Researcher: The target is a phosphoserine phosphatase from unclassified Alphaproteobacteria.

Target sequence: MVADMDSTIIENECIDELADAIGVGDVVADITERAMRGELEFDAALRERVNLLTGMSEGDLQQVFDDRIRLTNGAREFVQTLSANGVTCVLVSGGFTFFTSRVAEAVGFKANHANILEIVDGTLTGKVVEPILGADAKVQTMRKYMADLGIEADEVVAIGDGANDIPMLKAAGTGIAFCPKPIAAAAADHVIEKRDLREALYILGYSDADIVS

Starting antibody Fv, numbered sequentially along its heavy (H:) and light (L:) chains: VH: DVQLQESGPSLVKPSQTLSLTCSVTGDSVSNDDWSWIRKFPGNRLEYMGFVSRSISPNYNPSLKSRISITRDTSKNQYYLDLNSVTTEDTATYYCANLQLGYWGQGTLVTVSA VL: DIVLTQSPATLSVTPGNSVSLSCRASQSVVILLHWYQQKSHESPRLLIKYASKLESGIPSRFSGSGSGTDFTLSINSVETEDFGMYFCQQYFGLRVTFGGGTKLEIK

Folding the sequences together gives this model.
């Protein structure tokens, strides 16, 4: 199973929470909108947004995680039930390993993959560690785990919410759109409208008695 | 509307601690970032620091060894403590919310023997 | 620290004319630059946020432009109430600094 983090496993968009914490939320939102209109490439938009976070300390990142980031209802049950049934659960994000590593540990994912914020002397430099994981990174990660585990697409479940998850949702044998944007809903095999990840377990054929709590 | 009002001594002796209070009405000091700024004779503005809801207090590196900015949400106030003052610390002190553009009226503090 | 250099230090203008005030940063601040007006014995008044965003209640004759290192505050048809000090302020890297100011005075 491969899952997106932002707006799927957690309630939040981590880049927006960081930007809001230091008063640059409006500027970051403008960059995101320009990228969605095709005026900026993914890598360029990521670099511009991360540059605005310059000067935040590791302690500041931890405080944002502790104070603002919230697990989606049923996230632990979803991942732990799948893991107890022999499913390899992997967290993937266009965001940052500072957050994906902590979310993965809290929920019980086997692995996490995301971009790395450059930190020097405990402070963000405003740069992403190269190479940047591009727009296709979620699908590429999924294919890598398929090869490593010796499984085909029909043995893979993918879950996400947005347009950037569409390639992953289509490439998996079972693509689940979680409280999705309309374009991602149209691309998925299943749609969940209720903000509770236990709904994904019911789609996969689990009962209340099967759910790890 | 949000209003900020500085209070504290107008005269402080060298080597003492300058302590100022900002009283806030119309908003909570538990929200946003709340700053202290000073204006020297000759119209030079210097940012001193802020206390934040979301991150650790941020201080001007030139003052970091002498400054503390704290808040009391029950009184809806925030505070400036500047240790070991000299005559160079003579200035008009403002409390401000720089993101919203709200400033106090300012209080002149003279450091003199 | 990021140094903000304002020029000119003093600008004499006849009411009704238009003026431009310069603020140059020692390194890029992206668009994290604000403009303030301060009249004698008054607190600073926020005019422009994020280089170009006019604050509510500020007359439309004020406008801001620029990004990176070079920023401009423009006043179209200066009025007698506009005379005073003008400061730029930046916020990049959580390090707030102010410019030295430009005094706008009647010619």

Modeller: Both the structures and the effects of each mutation are inferred by computation, not measured.

Researcher: The first trial changes L:Leu32 to Ile and L:Tyr91 to Val. The leucine rests on the target's Val24 and Leu52, and the tyrosine hydrogen-bonds to its Ile22 backbone. Is the target predicted to be held more firmly?

Modeller: No, far less firmly, and no reliable pose emerges. Valine cannot make that hydrogen bond and isoleucine branches closer to the backbone, so either could be responsible.

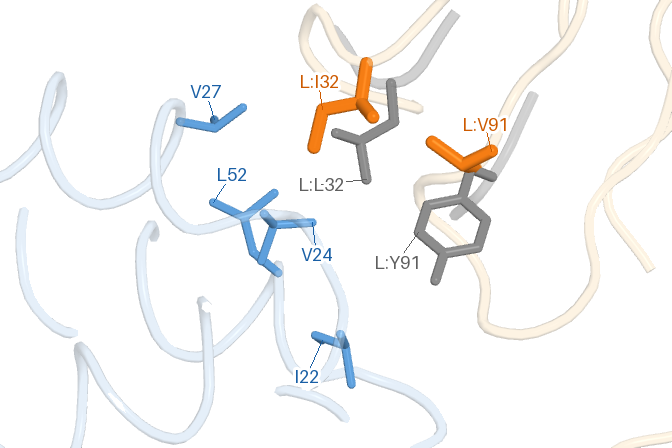
L:Leu32 to Ile and L:Tyr91 to Val, overlaid near Ile22, Val24 and Leu52, with old side chains gray, new ones orange and target residues blue. Here and below, any dashes link polar atoms that lie close in one sampled model; the text counts only contacts that most of the models share.

Researcher: Rate L:Lys53 to Thr with L:Phe92 to Tyr for predicted affinity. The lysine grazes the target's Asp26, and the phenylalanine lies against Asn51 and Thr54.

Modeller: Strongly negative, most likely, with the binder's position uncertain. An added hydroxyl may fit poorly there, or the lost charge near Asp26 may matter.

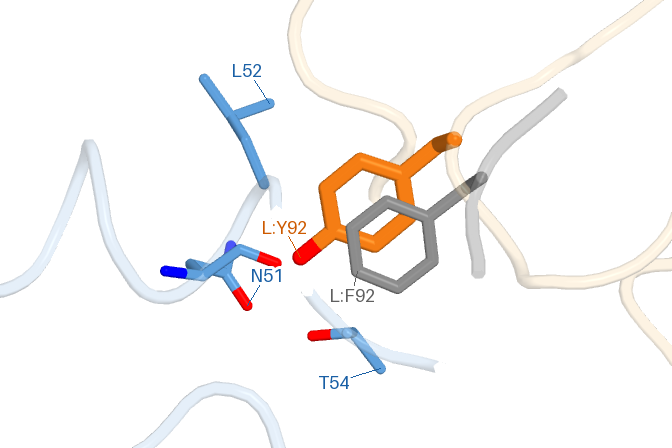
L:Phe92 to Tyr, overlaid near Asn51, Leu52 and Thr54.

Researcher: Tell me what H:Ser54 to Asp with H:Ile55 to Asn does to modelled affinity. The serine touches the target's Ala21 and hydrogen-bonds to Arg68, while the isoleucine sits against Ile22 and Asp60.

Modeller: Lowers it sharply, leaving no dependable complex. Aspartate might seem suited to Arg68, but acidic residues lie nearby too, and asparagine gives up a hydrophobic contact.

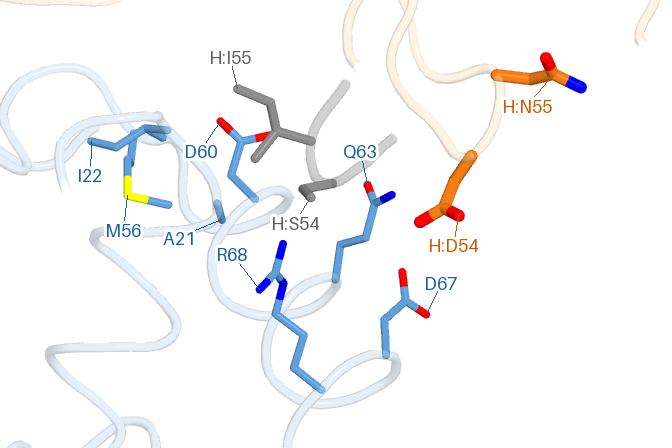
H:Ser54 to Asp and H:Ile55 to Asn, overlaid near Ala21, Ile22, Asp60 and Arg68.

Researcher: What about H:Ser54 to Arg, at that same site, with L:Val30 to Met? The valine contacts the target's Leu52. Is the modelled grip firmer?

Modeller: Yes, firmer, and both enter the parent sequence. H:Arg54 lies against Asp20 and Ala21, hydrogen-bonds to the Asp20 backbone, and uses its own backbone to bond with Gln63. L:Met30 spreads across Glu48, Asn51 and Leu52. Longer reach plausibly helps, though I can't divide the credit.

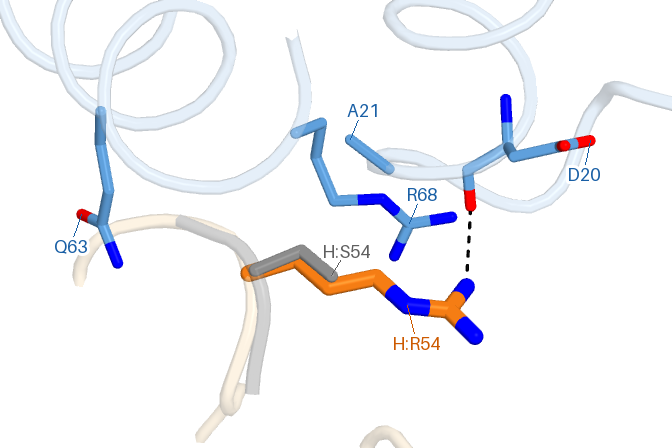
H:Ser54 to Arg beside Asp20, Ala21, Gln63 and Arg68.

Researcher: How would you rate L:Leu32 to Trp with L:Tyr50 to Asn? The leucine covers the target's Val24 and Leu52. The tyrosine leans on Val27 and hydrogen-bonds to the Gly23 backbone.

Modeller: Strongly negative for predicted affinity, and the docking becomes unreliable. Tryptophan may be too bulky for a patch that accommodates leucine, although the tyrosine is removed at the same time.

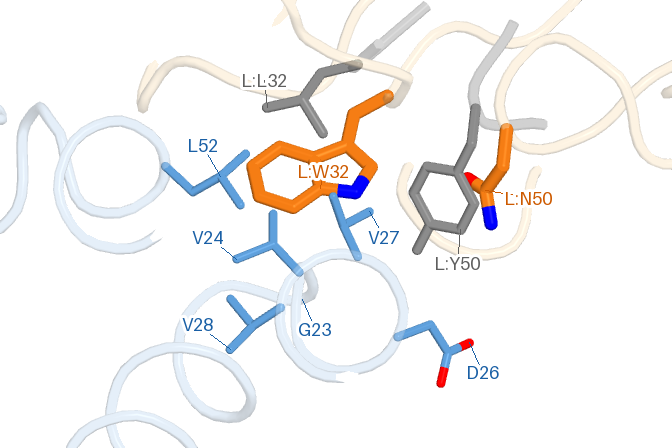
L:Leu32 to Trp and L:Tyr50 to Asn, overlaid near Gly23, Val24, Val27 and Leu52.

Researcher: Tell me the expected effect of H:Ser56 to Val with L:Phe92 to Tyr. The serine's backbone hydrogen-bonds to the target's Asp60, and the phenylalanine meets Asn51 and Thr54.

Modeller: Predicted affinity drops steeply, without a trustworthy pose. Tyrosine at L:92 has now fared poorly with different partners, which casts suspicion on its hydroxyl without clearing the valine.

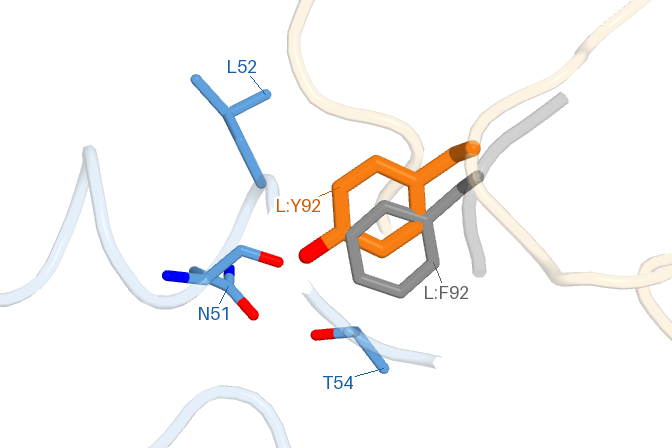
L:Phe92 to Tyr, overlaid beside Asn51, Leu52 and Thr54.

Researcher: Does L:Phe92 to Leu with L:Gly93 to Thr strengthen predicted binding? Next to the ring's site, the glycine just brushes the target's Thr54 and Gly55.

Modeller: No, it weakens it greatly, and the arrangement is unresolved. Leucine lacks the flat aromatic face, and threonine may restrict a loop that relies on glycine's flexibility.

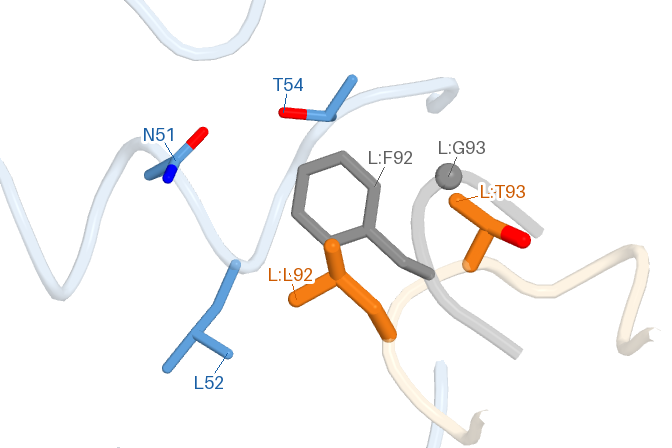
L:Phe92 to Leu and L:Gly93 to Thr, overlaid near Asn51, Leu52 and Thr54.

Researcher: Rate H:Ser52 to Ala with L:Glu55 to Met. Neither original residue has a consistent contact with the target.

Modeller: Positive for predicted affinity, most likely, so both are carried forward. Neither replacement makes a steady contact either. However, H:Arg53 gains a salt bridge to the target's Asp20, while H:Arg54 trades its packing and backbone bond at Asp20 for contact with Arg68. The loop may settle differently, but direct contacts don't explain the gain.

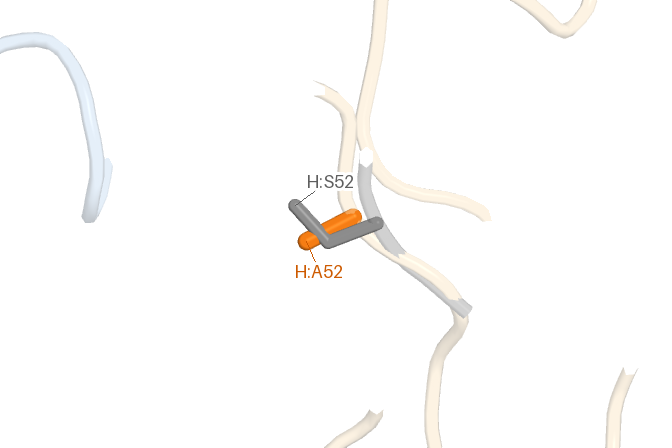
H:Ser52 to Ala, with no target residue close enough to draw.

Researcher: Tell me what H:Arg54 to Tyr with H:Ile55 to Gly does. The arginine now has a salt bridge to the target's Asp20, besides touching Ala21, Gln63 and Arg68. The isoleucine still meets Ile22 and Asp60.

Modeller: Lowers expected affinity greatly, with no convincing placement. Tyrosine cannot form the salt bridge, and glycine has no side chain to cover Ile22. Either loss could hurt.

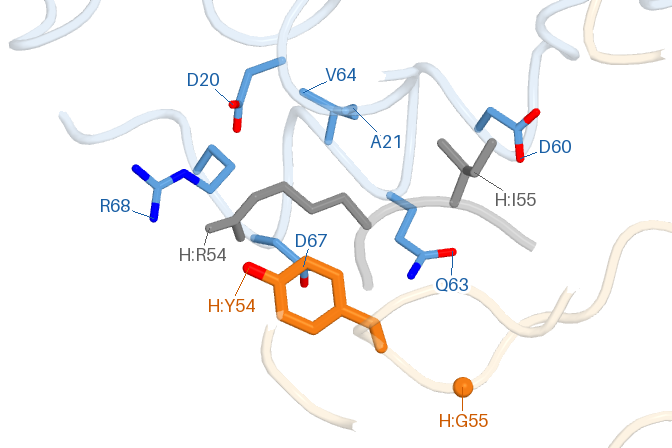
H:Arg54 to Tyr and H:Ile55 to Gly, overlaid near Asp20, Ala21, Asp60 and Arg68.

Researcher: Would H:Ser56 to Gln with H:Gln99 to Tyr hold the target more firmly? The serine has its backbone bond to the target's Asp60, and the glutamine skims Ile22 and Gly23.

Modeller: No, far less firmly in the prediction. The binder shifts, and neither new residue keeps a stable contact. Perhaps the original pose cannot accommodate the extra bulk.

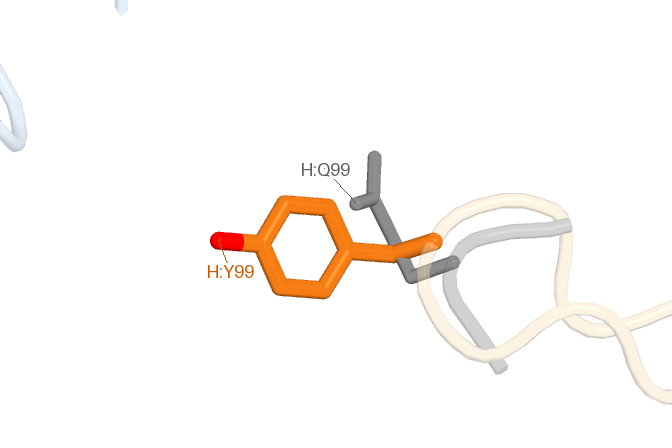
H:Gln99 to Tyr, with the earlier binder overlaid on the new pose and no target residue close enough to draw.

Researcher: Rate H:Arg54 to Gln with H:Ile55 to Leu, again replacing the residues that meet the target's Asp20 and Ile22.

Modeller: Negative for modelled affinity, most likely. H:Gln54 touches and hydrogen-bonds to Arg68, while H:Leu55 retains Ile22 and Asp60 and adds Ala21. But both salt bridges to Asp20 disappear, H:Arg53 sits near the like-charged Arg68, and H:Ser56 loses its bond to Asp60. Those losses probably outweigh the additions.

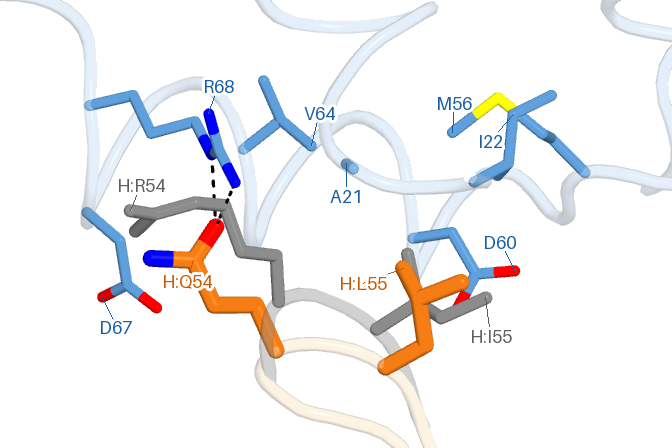
H:Arg54 to Gln and H:Ile55 to Leu beside Ala21, Ile22, Asp60 and Arg68.

Researcher: Tell me how H:Arg54 to Lys with L:Gly93 to Arg affects predicted affinity. The original arginine pairs with the target's Asp20, and the glycine lightly touches Thr54 and Gly55.

Modeller: Lowers it heavily, and the pose is doubtful. Lysine preserves the charge but lacks arginine's broad hydrogen-bonding tip. Alternatively, L:93 may have no room for a side chain.

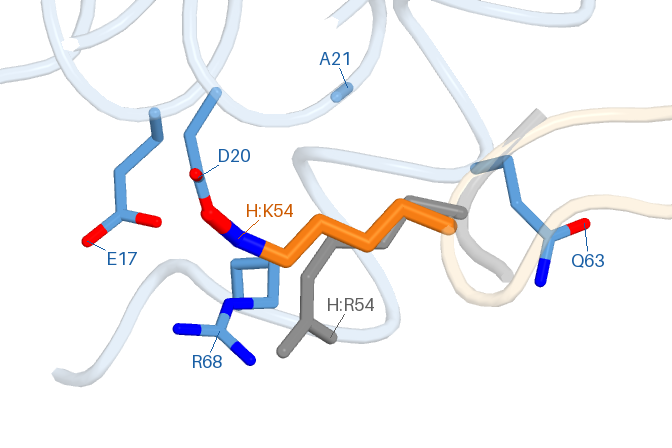
H:Arg54 to Lys near Asp20, Ala21, Gln63 and Arg68.

Researcher: Is binding expected to be firmer with H:Ser56 to Pro and L:Phe92 to Met? These sites meet the target at Asp60 and at Asn51 and Thr54, respectively.

Modeller: No, predicted binding is much weaker, with no well-defined complex. Proline has no backbone amide hydrogen to offer an aspartate, and flexible methionine may be a poor substitute for the ring.

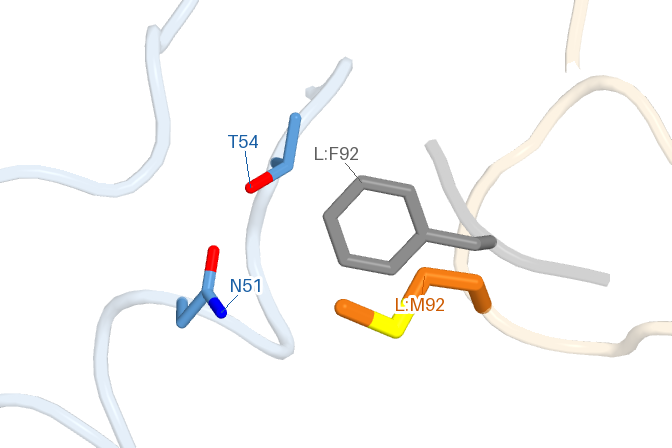
L:Phe92 to Met, overlaid near Asn51 and Thr54.

Researcher: Rate H:Ile55 to Met with H:Ser56 to Leu. Both original residues touch the target's Asp60, and the isoleucine also covers Ile22.

Modeller: Negative for predicted affinity, most likely. H:Met55 keeps its contacts and adds Ala21, while H:Leu56 retains the backbone bond and reaches Gly59. Yet H:Arg53 loses its salt bridge to Asp20, so the added packing may come at the expense of the loop's fit.

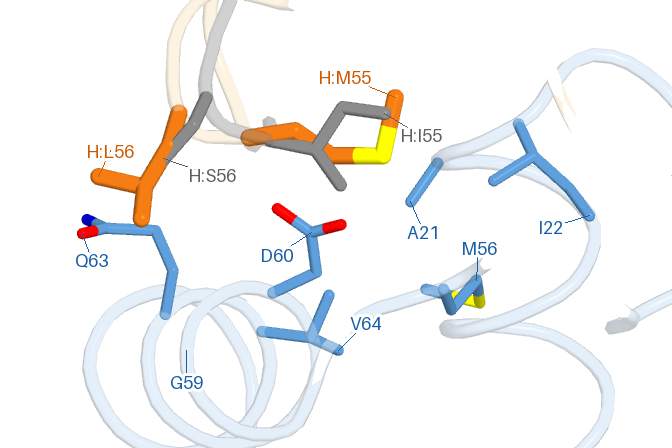
H:Ile55 to Met and H:Ser56 to Leu beside Ala21, Ile22, Gly59 and Asp60.

Researcher: Tell me what H:Ser56 to His with L:Leu32 to Pro does, changing the residues against the target's Asp60 and its Val24 and Leu52.

Modeller: Lowers predicted affinity severely, and the binder cannot be placed reliably. Proline may distort the light-chain loop and underfill the hydrophobic patch, while histidine could crowd the heavy-chain site.

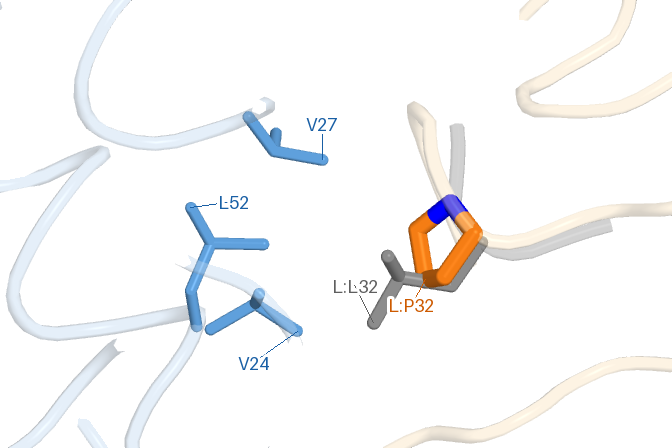
L:Leu32 to Pro, overlaid near Val24, Val27 and Leu52.

Researcher: Does H:Ser56 to Arg with H:Gln99 to Leu tighten the modelled grip? The serine bonds to the target's Asp60, and the glutamine has only glancing contact with Ile22 and Gly23.

Modeller: No, it loosens it greatly. H:Arg56 keeps the backbone bond and adds a hydrogen bond to Ser57, while H:Leu99 remains peripheral. Meanwhile, H:Arg53 loses its Asp20 salt bridge and H:Arg54 its packing on Arg68. The loop may be disturbed, though these changes hardly explain so large a drop.

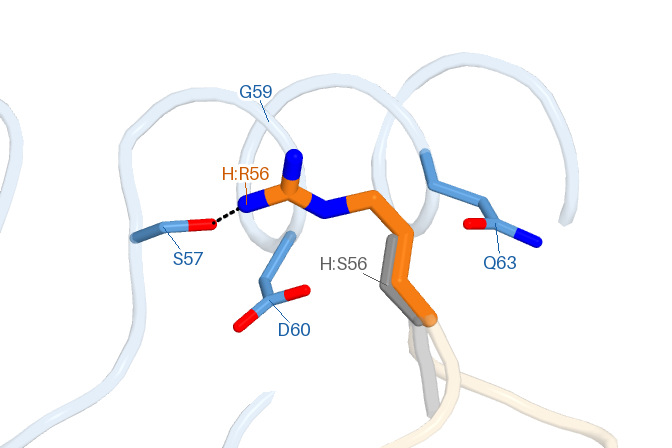
H:Ser56 to Arg beside Ser57, Gly59, Asp60 and Gln63.

Researcher: Rate H:Asp33 to Phe with L:Tyr50 to Asn. The aspartate grazes the target's Ala21, and the tyrosine rests on Val27 and bonds to the Gly23 backbone.

Modeller: Positive for predicted affinity, most likely, and both are kept. H:Phe33 settles against Ile22 and Gly23, while L:Asn50 only brushes Asp26 and Val27. H:Arg53 loses its salt bridge, and L:Tyr91 its bond to Ile22, so neither looks essential. Replacing a charge with a ring beside a nonpolar surface plausibly compensates, though the mutations aren't separated. Tolerance of asparagine here also points to L:Trp32 as the likelier problem earlier.

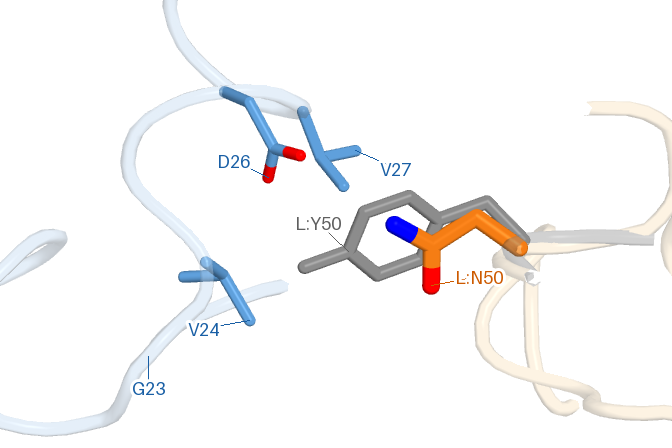
L:Tyr50 to Asn near Gly23, Val24, Asp26 and Val27.

Researcher: Which design is best overall?

Modeller: This one, predicted to bind far better than the start, with a confidently modelled interface. It carries H:Asp33 to Phe, H:Ser52 to Ala, H:Ser54 to Arg, L:Val30 to Met, L:Tyr50 to Asn and L:Glu55 to Met.

Final sequence: VH: DVQLQESGPSLVKPSQTLSLTCSVTGDSVSNDFWSWIRKFPGNRLEYMGFVARRISPNYNPSLKSRISITRDTSKNQYYLDLNSVTTEDTATYYCANLQLGYWGQGTLVTVSA VL: DIVLTQSPATLSVTPGNSVSLSCRASQSVMILLHWYQQKSHESPRLLIKNASKLMSGIPSRFSGSGSGTDFTLSINSVETEDFGMYFCQQYFGLRVTFGGGTKLEIK

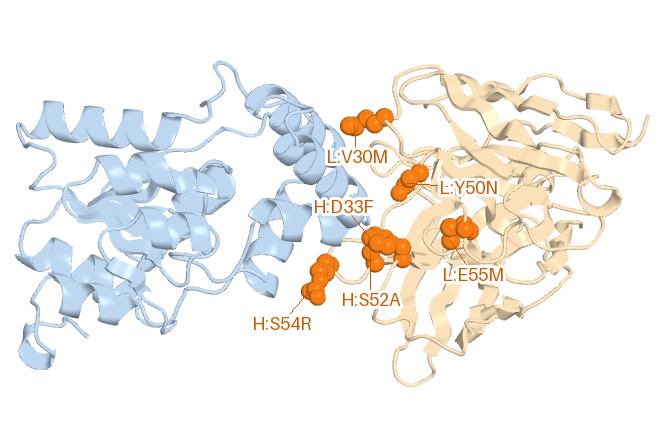
The final complex, with the target pale blue, the binder pale orange and side chains that differ from the start as orange spheres.

Researcher: What does this target want from a binder?

Modeller: The predictions favor hydrophobic coverage of a largely helical surface. H:Phe33, H:Ile55 and L:Leu94 gather around the target's Ile22. L:Ile31 and L:Leu32 supply aliphatic side chains for the patch formed by Val24, Val27 and Leu52. The longer L:Met30 reaches Glu48, Asn51 and Leu52, and L:Phe92 lays a plain aromatic ring against Asn51 and Thr54.

At the polar edge, they favor arginine at H:54, lying along Ala21 and Arg68 despite the like charge and bonding to Gln63 through its backbone. A small serine suits H:56, whose backbone bonds to Asp60.

They argue against enlarging H:Ser56, making H:Ile55 polar or tiny, and replacing L:Leu32, L:Phe92 or L:Gly93, even with similar residues. Because mutations always came in pairs, each preference is an inference, and extra contacts alone do not guarantee stronger predicted binding.